Side-chain substitutions in an antibody Fv against a GYD domain-containing protein

The target was a GYD domain-containing protein from a Rhodospirillaceae bacterium: MPLFMTEAKFTEETLGLMTTRPSDRPDAVAKVIEAHGGKLQNFYWVFGDTDVVFTYEARNNETALAILMALSNGDAVAFHKTRVLISNKEAMAAMRRAGRVKTGYTWPRREWEGWIDEGGEG

The starting Fv was: VH: QVQLVQSGAEVKKPGSSVKVSCKASGGSLYFHYVSWVRQAPGQGLEWMGGILAFLGLDNYAQKFQGRVTITADESTSTAYMELSSLRSEDTAVYYCARTSSSVGLFLPIWGQGTMVTVSS VL: DIQMTQSPSTLSASVGDRVTITCRASRDISNKLAWYQQKPGKAPKLLIYLASNLHSGVPSRFSGSGSGTEFTLTISSLQPDDFATYYCQQKSPGFLFTFGGGTKVEIK

The predicted pose of the binder on its target:
């Protein structure tokens, strides 16, 4: 399944509620994600312009968007940013494909000539 | 268009408890803060407390701490307010109201109110 | 606890009058204030949020201003439908709400 990372900032109203009674925030987020067939992987509190960052699997972009709409339409989250994560293995496969382009275009040589594929010229 | 429908009027004796329900239709309460506000006859609005059910977080005005319990049931889209140790001064109309982020987390959506009369 | 002092408590006015209602907070609440209208036997109705933003469906003769500790609700030309009680309400972090004592606008 595709992997997503969301950073979110809680509303000041919600943060103020949290000081009255600690609760397991990852559990609440996990329930929303799981209701859409996804899986929460990691959850962290962060310093900066957001309060939390979490990673999760979702079937596709539409599912991830539905999760985010549910969270954004409520009162807990002030704003969020989401990225699709690409594994290093997937990135390496993409690099090998980019190196094998046969378009009739000859790439300028660079000091890092290791980006040439097996069928290419050095 | 979310509507909040509250349970019917109640007459109670001093020292008893009352539990008022607030059911949402055409929308959900789970991800929104639900507030309870009361109004004694001829008096102003008095905030009592509320709940954000998604995170399991409830809070109370200091005046009501210890006497009010606010809960919610996601499966029925219903919030509840229970006031214990009733006194004649608790005679009032009790409203539920839901916040919305589109209006800065103020209260655009109100139930119709529930009259609770406390008399011997 | 933040206290909200609303004035006047009662106001007599005629149709067409300009009406001004004041709300004062015991400390700085930035723009975290709303105004509500309530008619007898009815739930309150949101008019203004975040001090100056008009809620959808509210007539443009209503306006709000102020920040910090002093806020006003103005009705530029009072209509028959506007005879009601008006409440201000602050919110603080943690969903902590306080209502003002109310202003009843009556027919002169």
């Amino acid at each position: 399944m595709p992997l997503f990372m969301t950073e979110a900032k809680f509303t000041e109203e919600t943060l103020g509620l949290m000081t009255t009674r600690p609760s397991d925030r990852p559990d609440a987020v996990a329930k929303v994600i799981e209701a859409h067939g996804g899986k929460l992987q990691n959850f962290y509190w962060v310093f900066g312009d957001t309060d939390v960052v979490f990673t999760y699997e979702a079937r596709n972009n539409e599912t991830a968007l539905a999760i985010l709409m549910a969270l954004s339409n409520g009162d807990a989250v002030a704003f969020h940013k989401t990225r699709v994560l690409i594994s290093n293995k997937e990135a390496m496969a993409a690099m090998r494909r980019a190196g094998r382009v046969k378009t009739g275009y000859t790439w300028p040589r660079r000091e890092w000539e290791g980006w040439i594929d097996e069928g290419g010229e050095g | 268009q979310v509507q909040l429908v509250q349970s019917g009027a109640e007459v109670k004796k001093p020292g008893s408890s009352v539990k008022v329900s607030c059911k949402a239709s055409g929308g959900s309460l789970y991800f929104h803060y639900v507030s309870w506000v009361r109004q004694a006859p001829g008096q102003g609005l008095e905030w009592m407390g509320g709940i954000l059910a998604f995170l399991g977080l409830d809070n109370y005005a200091q005046k009501f701490q210890g006497r009010v319990t606010i809960t919610a049931d996601e499966s029925t889209s219903t919030a509840y307010m229970e006031l214990s140790s009733l006194r004649s001064e608790d005679t009032a109309v009790y409203y539920c109201a839901r916040t919305s982020s589109s209006v800065g987390l103020f209260l655009p959506i109100w139930g119709q109110g529930t009259m609770v009369t406390v008399s011997s | 606890d933040i206290q909200m002092t609303q004035s006047p408590s009662t106001l007599s006015a005629s149709v067409g009058d300009r009406v001004t209602i004041t709300c004062r907070a015991s400390r700085d609440i930035s723009n975290k204030l709303a105004w509500y209208q309530q008619k007898p036997g009815k739930a309150p109705k949101l008019l203004i949020y975040l001090a100056s933003n008009l809620h959808s469906g509210v007539p443009s003769r209503f306006s709000g201003s102020g920040s910090g500790t002093e806020f006003t609700l103005t009705i530029s030309s009072l209509q028959p439908d506007d005879f009601a009680t008006y409440y201000c309400q602050q919110k603080s972090p943690g969903f902590l709400f306080t209502f003002g004592g109310g202003t009843k606008v009556e027919i002169k």

Antibody residues carry H: or L: for the heavy or light chain, and unprefixed residues belong to the target. Numbering runs sequentially along each chain and follows no antibody scheme. All structures were computed, and every outcome is a prediction drawn from them, with nothing measured.

The site comprised helical and loop residues from Thr11 to Val32 and from Ala70 to Val77. In the starting model, Asp75 made hydrogen bonds with H:His32, H:Thr99 and the backbone of H:Phe31 and H:Tyr33. CDR-H2 covered a largely nonpolar surface including Leu17, Met18, Ala28, Leu71 and Ala76, while the light chain faced Glu12 and Glu13. Each mutant was built on the running best, initially the starting Fv, and compared with it.

L:Gly94Pro was predicted to be deleterious. This CDR-L3 glycine had formed a backbone-to-backbone hydrogen bond with Glu13. Proline rested against Glu13 and Gly16 but lost that bond, and a new one from H:His32 to the Asn73 backbone did not compensate. Proline lacks an amide hydrogen and restricts the backbone, either of which could explain the loss.

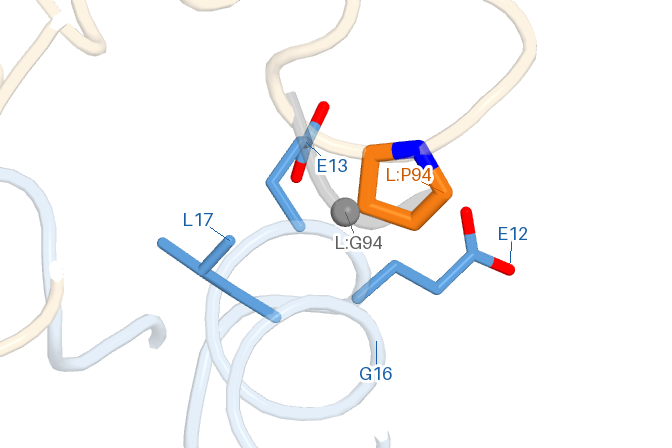
L:Gly94Pro near Glu13 and Gly16, with the old residue in gray, the new one in orange and target residues in blue. The close-ups each come from a single predicted structure, whose polar contacts are dashed; the description keeps to bonds found in a majority of the models.

With H:Phe31Tyr/H:Leu55Tyr/L:Lys32Thr, the modelled interface deteriorated. In CDR-H1, H:Tyr31 kept the backbone bond to Asp75 but left Val32 and Ala70 for Asn73. In CDR-H2, H:Tyr55 replaced a loosely engaged leucine, reaching Phe10, Met18, Arg25 and Ala76 and adding a backbone hydrogen bond to Ser23, but its neighbours H:Phe54 and H:Leu57 lost some packing. The CDR-L1 substitution removed a salt bridge to Glu12. Any of these losses could have contributed.

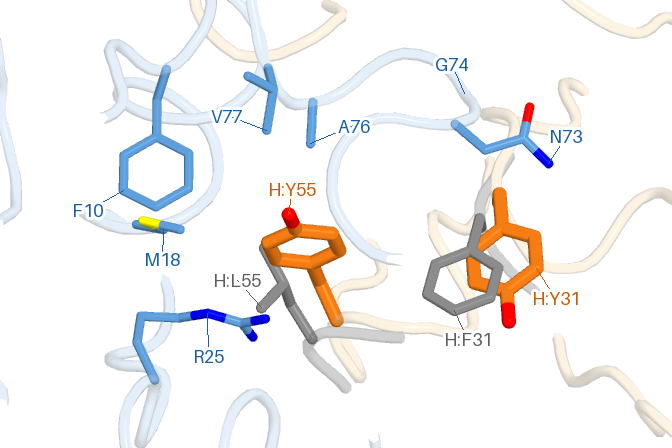
H:Leu55Tyr and H:Phe31Tyr with Phe10, Met18, Arg25, Asn73 and Ala76.

H:Phe54Lys/H:Asp58Ser, both in CDR-H2, was predicted to be deleterious. The phenyl ring had lain against Ala28, Val32, Leu71 and Ala76. Lysine kept only Leu71 of these, although it hydrogen-bonded to the backbone of Leu71 and Asn73. Serine gave up the salt bridge to Arg21. The new polar contacts probably could not repay the combined loss of nonpolar burial and charge pairing.

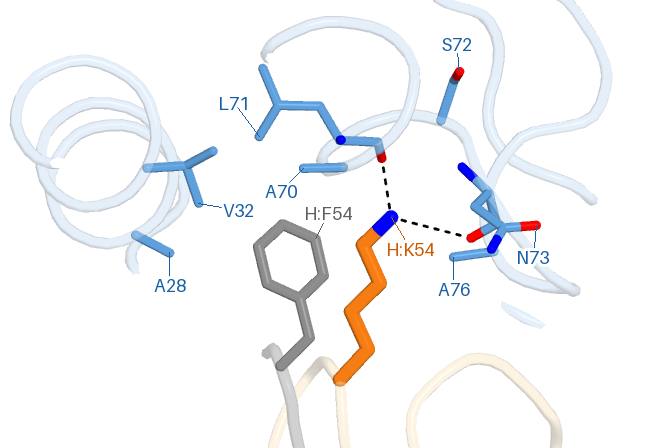
H:Phe54Lys among Ala28, Val32, Leu71, Asn73 and Ala76.

H:Thr99Asn, in CDR-H3, made the modelled interface deteriorate sharply. Threonine had hydrogen-bonded to Asp75, but the mutant could not be placed reliably on the target, so its contacts are unknown. Asparagine can also donate hydrogen bonds, which suggests that threonine's reach and shape mattered as well as its polarity.

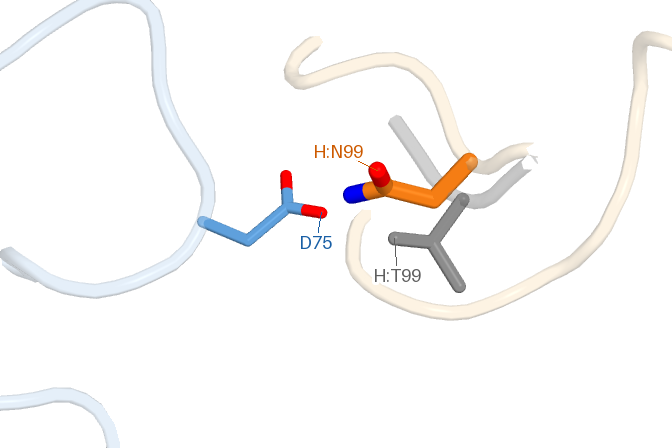
H:Thr99Asn beside Asp75, with the mutant superimposed on the earlier design's pose.

L:Lys91Leu, in CDR-L3, was predicted to be neutral and was not kept. A salt bridge to Glu13 became a packing contact with the same residue. Meanwhile L:Lys32 formed its own salt bridge to Glu13 and H:His32 bonded to the Asn73 backbone, which may have offset the loss.

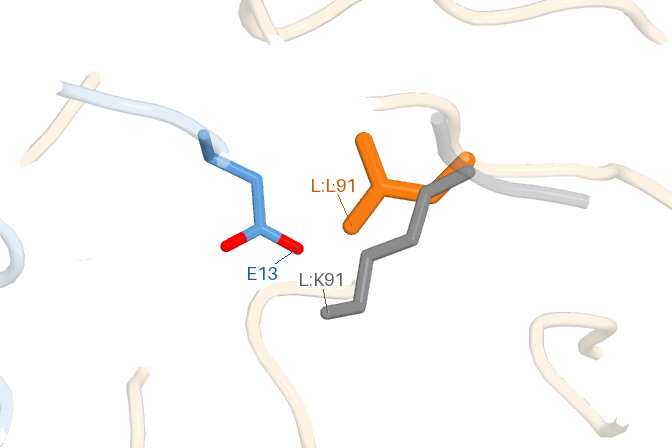
L:Lys91Leu next to Glu13.

With H:Leu55Ile/H:Leu57Ile, the modelled interface improved, and this mutant became the running best. Where H:Leu55 had only grazed the target, isoleucine settled against Thr14, Met18, Arg25 and Ala76, with backbone hydrogen bonds to Ser23 and Arg25. H:Ile57 kept Leu17 and Met18 and exchanged Arg25 for Arg21. H:Phe54 gained a backbone bond to Arg25 but lost Val32, and H:Tyr33 lost Leu17. Isoleucine branches closer to the backbone than leucine and may have favored a better-fitting loop shape, though neither substitution was tested alone.

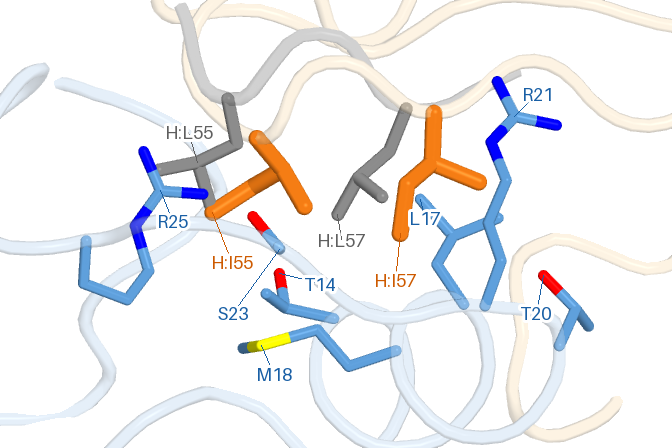
H:Leu55Ile/H:Leu57Ile with Thr14, Leu17, Met18, Arg21, Ser23 and Arg25.

H:His32Arg/L:Phe95Lys was predicted to be strongly deleterious. The histidine had packed against Asp75 and hydrogen-bonded to it, while the CDR-L3 phenylalanine had covered Glu13 and Leu17. No dependable arrangement of the complex emerged. Both substitutions put positive charge near acidic residues, so charge matching apparently could not replace the fit of one or both rings.

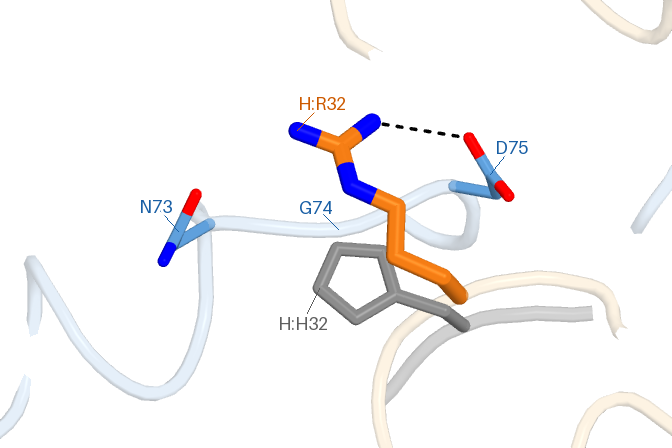
H:His32Arg near Asn73, Gly74 and Asp75.

H:Gly56Phe/L:Pro93Ala caused the modelled interface to deteriorate. H:Phe56 kept the backbone bond to Arg21 and reached Ala28, but H:Phe54 lost Ala28 and H:Ile55 exchanged Ala76 for Leu17. In CDR-L3, alanine largely gave up proline's packing against Glu12. The new ring may have competed with its neighbour, or the light-chain loop may have missed proline's rigidity.

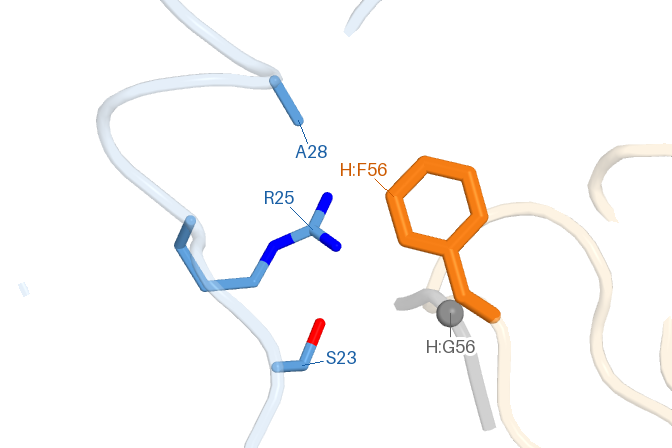
H:Gly56Phe with Ser23, Arg25 and Ala28.

H:Ile55Phe was predicted to be deleterious. The ring retained isoleucine's packing partners and added Phe10 and Ala28, and H:Phe54 regained Val32. However, the backbone hydrogen bonds from this position to Ser23 and Arg25 disappeared, as did that from H:Phe54 to Arg25. The extra bulk probably shifted the loop, costing more in backbone bonding than it earned in packing.

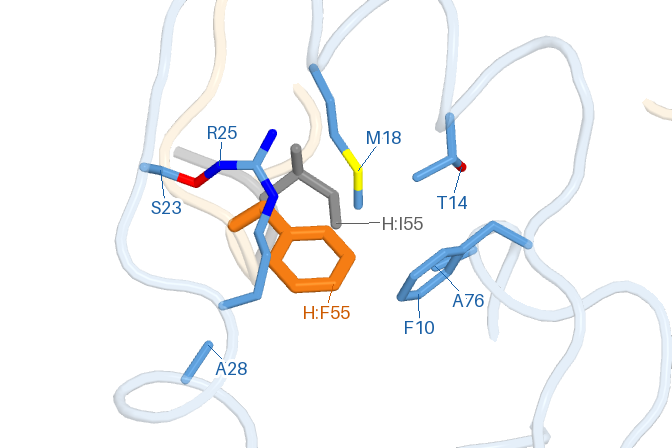
H:Ile55Phe among Phe10, Thr14, Met18, Ser23, Arg25 and Ala28.

With H:Leu52Glu/H:Phe54Tyr/H:Asp58Asn, all in CDR-H2, the modelled interface deteriorated severely. H:Leu52 had rested on Leu17 and Ala76. Glutamate kept Leu17 and hydrogen-bonded to Thr14, but brought negative charge close to Asp75. H:Tyr54 bonded to the Leu71 backbone while losing the Arg25 bond and the packing against Ala28 and Leu71. H:Asn58 lost the Arg21 salt bridge. Repulsion, poorer burial and the missing charge pair were all plausible contributors.

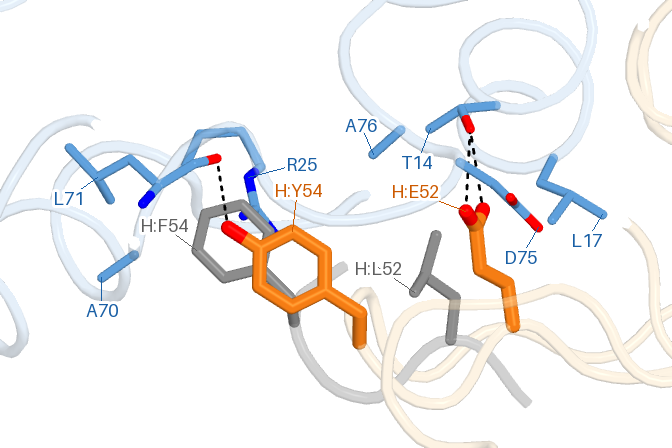
H:Phe54Tyr and H:Leu52Glu with Thr14, Leu17, Arg25, Leu71, Asp75 and Ala76.

H:Phe54Trp/H:Asn59Leu/L:Phe95Tyr was predicted to be highly deleterious. H:Phe54 had sat against Ala28, Leu71 and Ala76, and both H:Asn59 and L:Phe95 had contacted Leu17. Tryptophan may have been too large, but with no trustworthy model of the complex, contacts could not identify the cause.

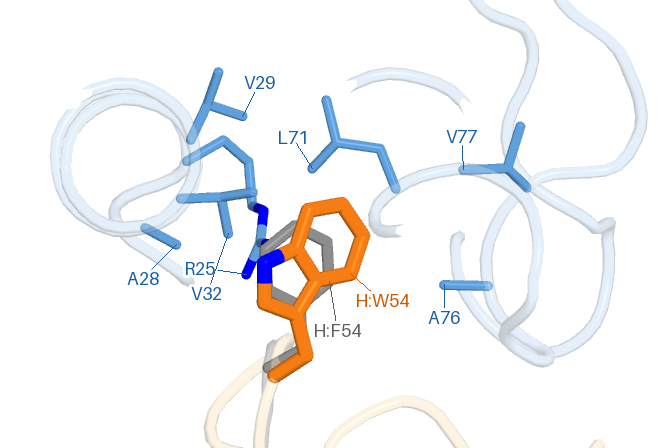
H:Phe54Trp near Arg25, Ala28, Val29, Val32, Leu71 and Ala76.

H:Tyr33Glu/H:Leu105Tyr made the modelled interface deteriorate greatly. H:Tyr33 had bonded to Asp75 through its backbone, and H:Leu105 in CDR-H3 had fitted against Thr11, Glu13 and Asp75. The mutant's placement was too uncertain to interpret. An added carboxylate near Asp75 and crowding by the tyrosine were both possible explanations.

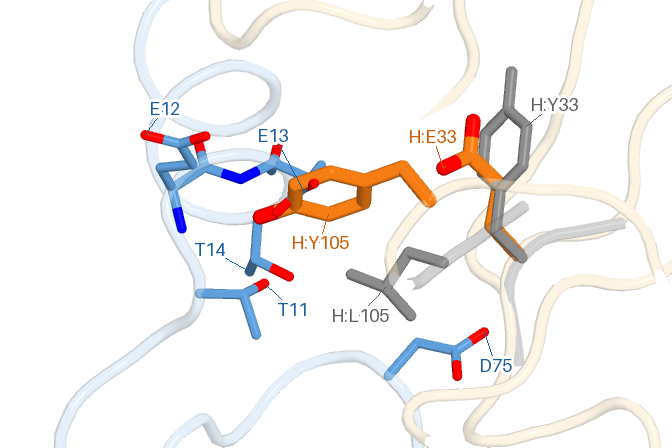
H:Tyr33Glu/H:Leu105Tyr overlaid on the earlier design's pose, with Thr11, Glu13 and Asp75.

H:Leu52Trp was predicted to be strongly deleterious. Leucine had packed against Leu17 and Ala76, whereas the tryptophan mutant found no convincing position on the target. The simplest inference is that this space could not hold an indole.

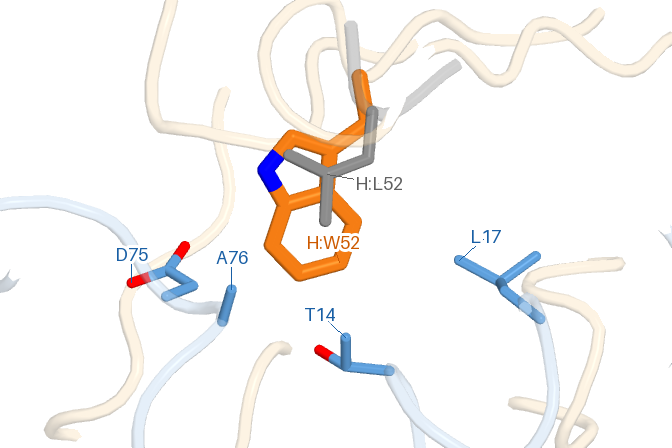
H:Leu52Trp with Thr14, Leu17, Asp75 and Ala76.

H:Ser101Lys, in CDR-H3, was predicted to be beneficial and joined the running best. Serine had only brushed Gly74 and Asp75. Lysine hydrogen-bonded to the backbone of Ser72, Gly74 and Val77, packed against Val77, and bonded to Asp75 through its own backbone. No salt bridge appeared, so the gain probably came from a long side chain delivering its ammonium group to exposed carbonyls.

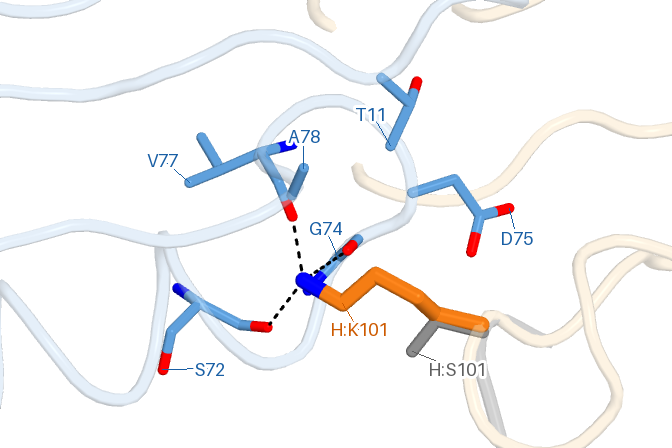
H:Ser101Lys beside Ser72, Gly74, Asp75 and Val77.

With H:Thr99His/L:Gly94Asp/L:Phe95Tyr, the modelled interface deteriorated sharply. Histidine lost threonine's hydrogen bond to Asp75, and aspartate lost glycine's backbone bond to Glu13. L:Tyr95 still covered Glu13 and Leu17, while H:Tyr33 replaced H:Leu52 against Leu17. The lost bonds were the likelier causes, in line with the earlier single substitutions at H:Thr99 and L:Gly94.

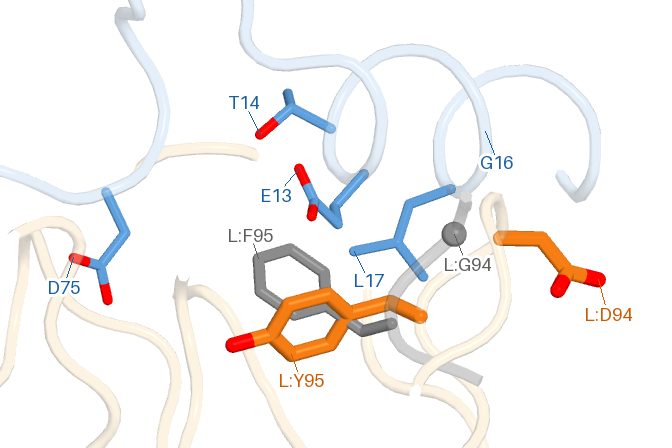
L:Phe95Tyr and L:Gly94Asp with Glu13, Gly16 and Leu17.

H:Leu52Phe/H:Gly56Arg/H:Ser100Asn improved the modelled interface, and all three substitutions were carried forward. H:Phe52 kept Leu17 and Ala76 and added packing against Asp75. H:Arg56 gave up the backbone bond to Arg21 but formed a salt bridge with Asp27 and touched Ala28, despite lying near the like-charged Lys31. H:Asn100 in CDR-H3 stayed as marginal to Asp75 as the serine had been, and H:Ile55 lost Ala76. The ring and the salt bridge were plausible sources of the gain, but their effects were not separated.

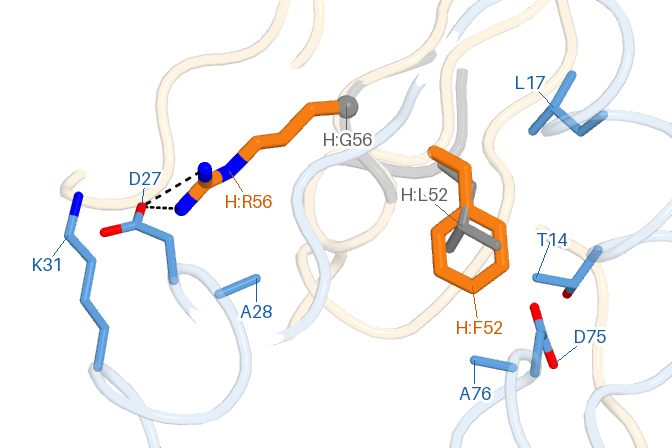
H:Leu52Phe and H:Gly56Arg with Leu17, Asp27, Ala28, Lys31, Asp75 and Ala76.

H:Phe52Tyr was predicted to be deleterious. Tyrosine kept the same packing partners and added hydrogen bonds to the backbone of Asp75 and Ala76, so the contacts did not explain the result. Burying a hydroxyl in a tight space may have cost more than those bonds returned.

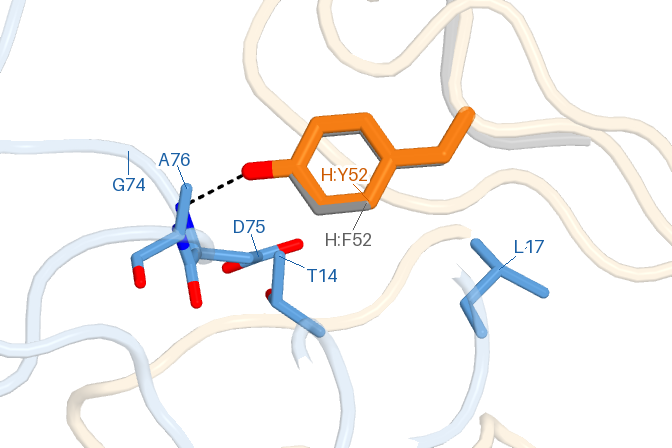
H:Phe52Tyr near Leu17, Gly74, Asp75 and Ala76.

The best design overall carried H:Leu52Phe/H:Leu55Ile/H:Gly56Arg/H:Leu57Ile/H:Ser100Asn/H:Ser101Lys. Its interface was modelled with confidence and was greatly improved over the start.

Its sequence was: VH: QVQLVQSGAEVKKPGSSVKVSCKASGGSLYFHYVSWVRQAPGQGLEWMGGIFAFIRIDNYAQKFQGRVTITADESTSTAYMELSSLRSEDTAVYYCARTNKSVGLFLPIWGQGTMVTVSS VL: DIQMTQSPSTLSASVGDRVTITCRASRDISNKLAWYQQKPGKAPKLLIYLASNLHSGVPSRFSGSGSGTEFTLTISSLQPDDFATYYCQQKSPGFLFTFGGGTKVEIK

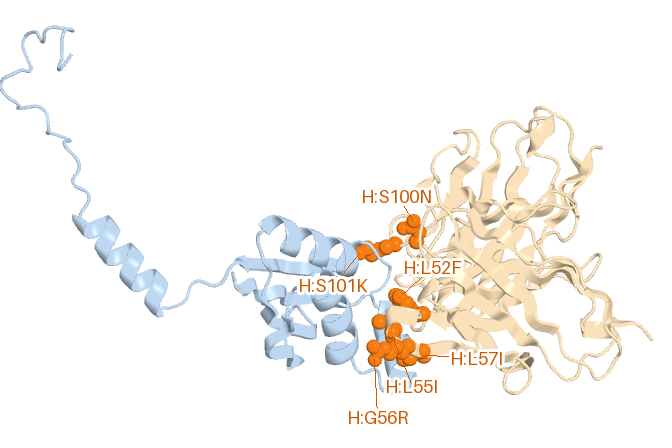
The whole final complex, with the target in pale blue, the Fv in pale orange and the side chains that differ from the start as orange spheres.

Against this target, the predictions favored a binder that surrounded the Asp75 loop with well-placed hydrogen bonds, using the CDR-H1 backbone, H:His32, the short hydroxyl side chain of H:Thr99 and the long reach of H:Lys101. Over the nonpolar surface they favored plain phenyl rings at H:Phe52 and H:Phe54 and compact, branched side chains at H:Ile55 and H:Ile57, flanked by H:Arg56 pairing with Asp27 and H:Asp58 with Arg21. Several of these preferences rested only on combined substitutions. Near Glu13, the favored designs kept L:Gly94 and L:Phe95, while L:Lys91 tolerated leucine.

The predictions disfavored tryptophan or tyrosine at heavy-chain position 52, an aromatic in place of H:Ile55, and the tested replacements of H:Thr99 and L:Gly94. Mutants that included new acidic residues near Asp75 also fared poorly. Added packing was generally not favored when it displaced the backbone hydrogen bonds to Glu13, Ser23 or Arg25.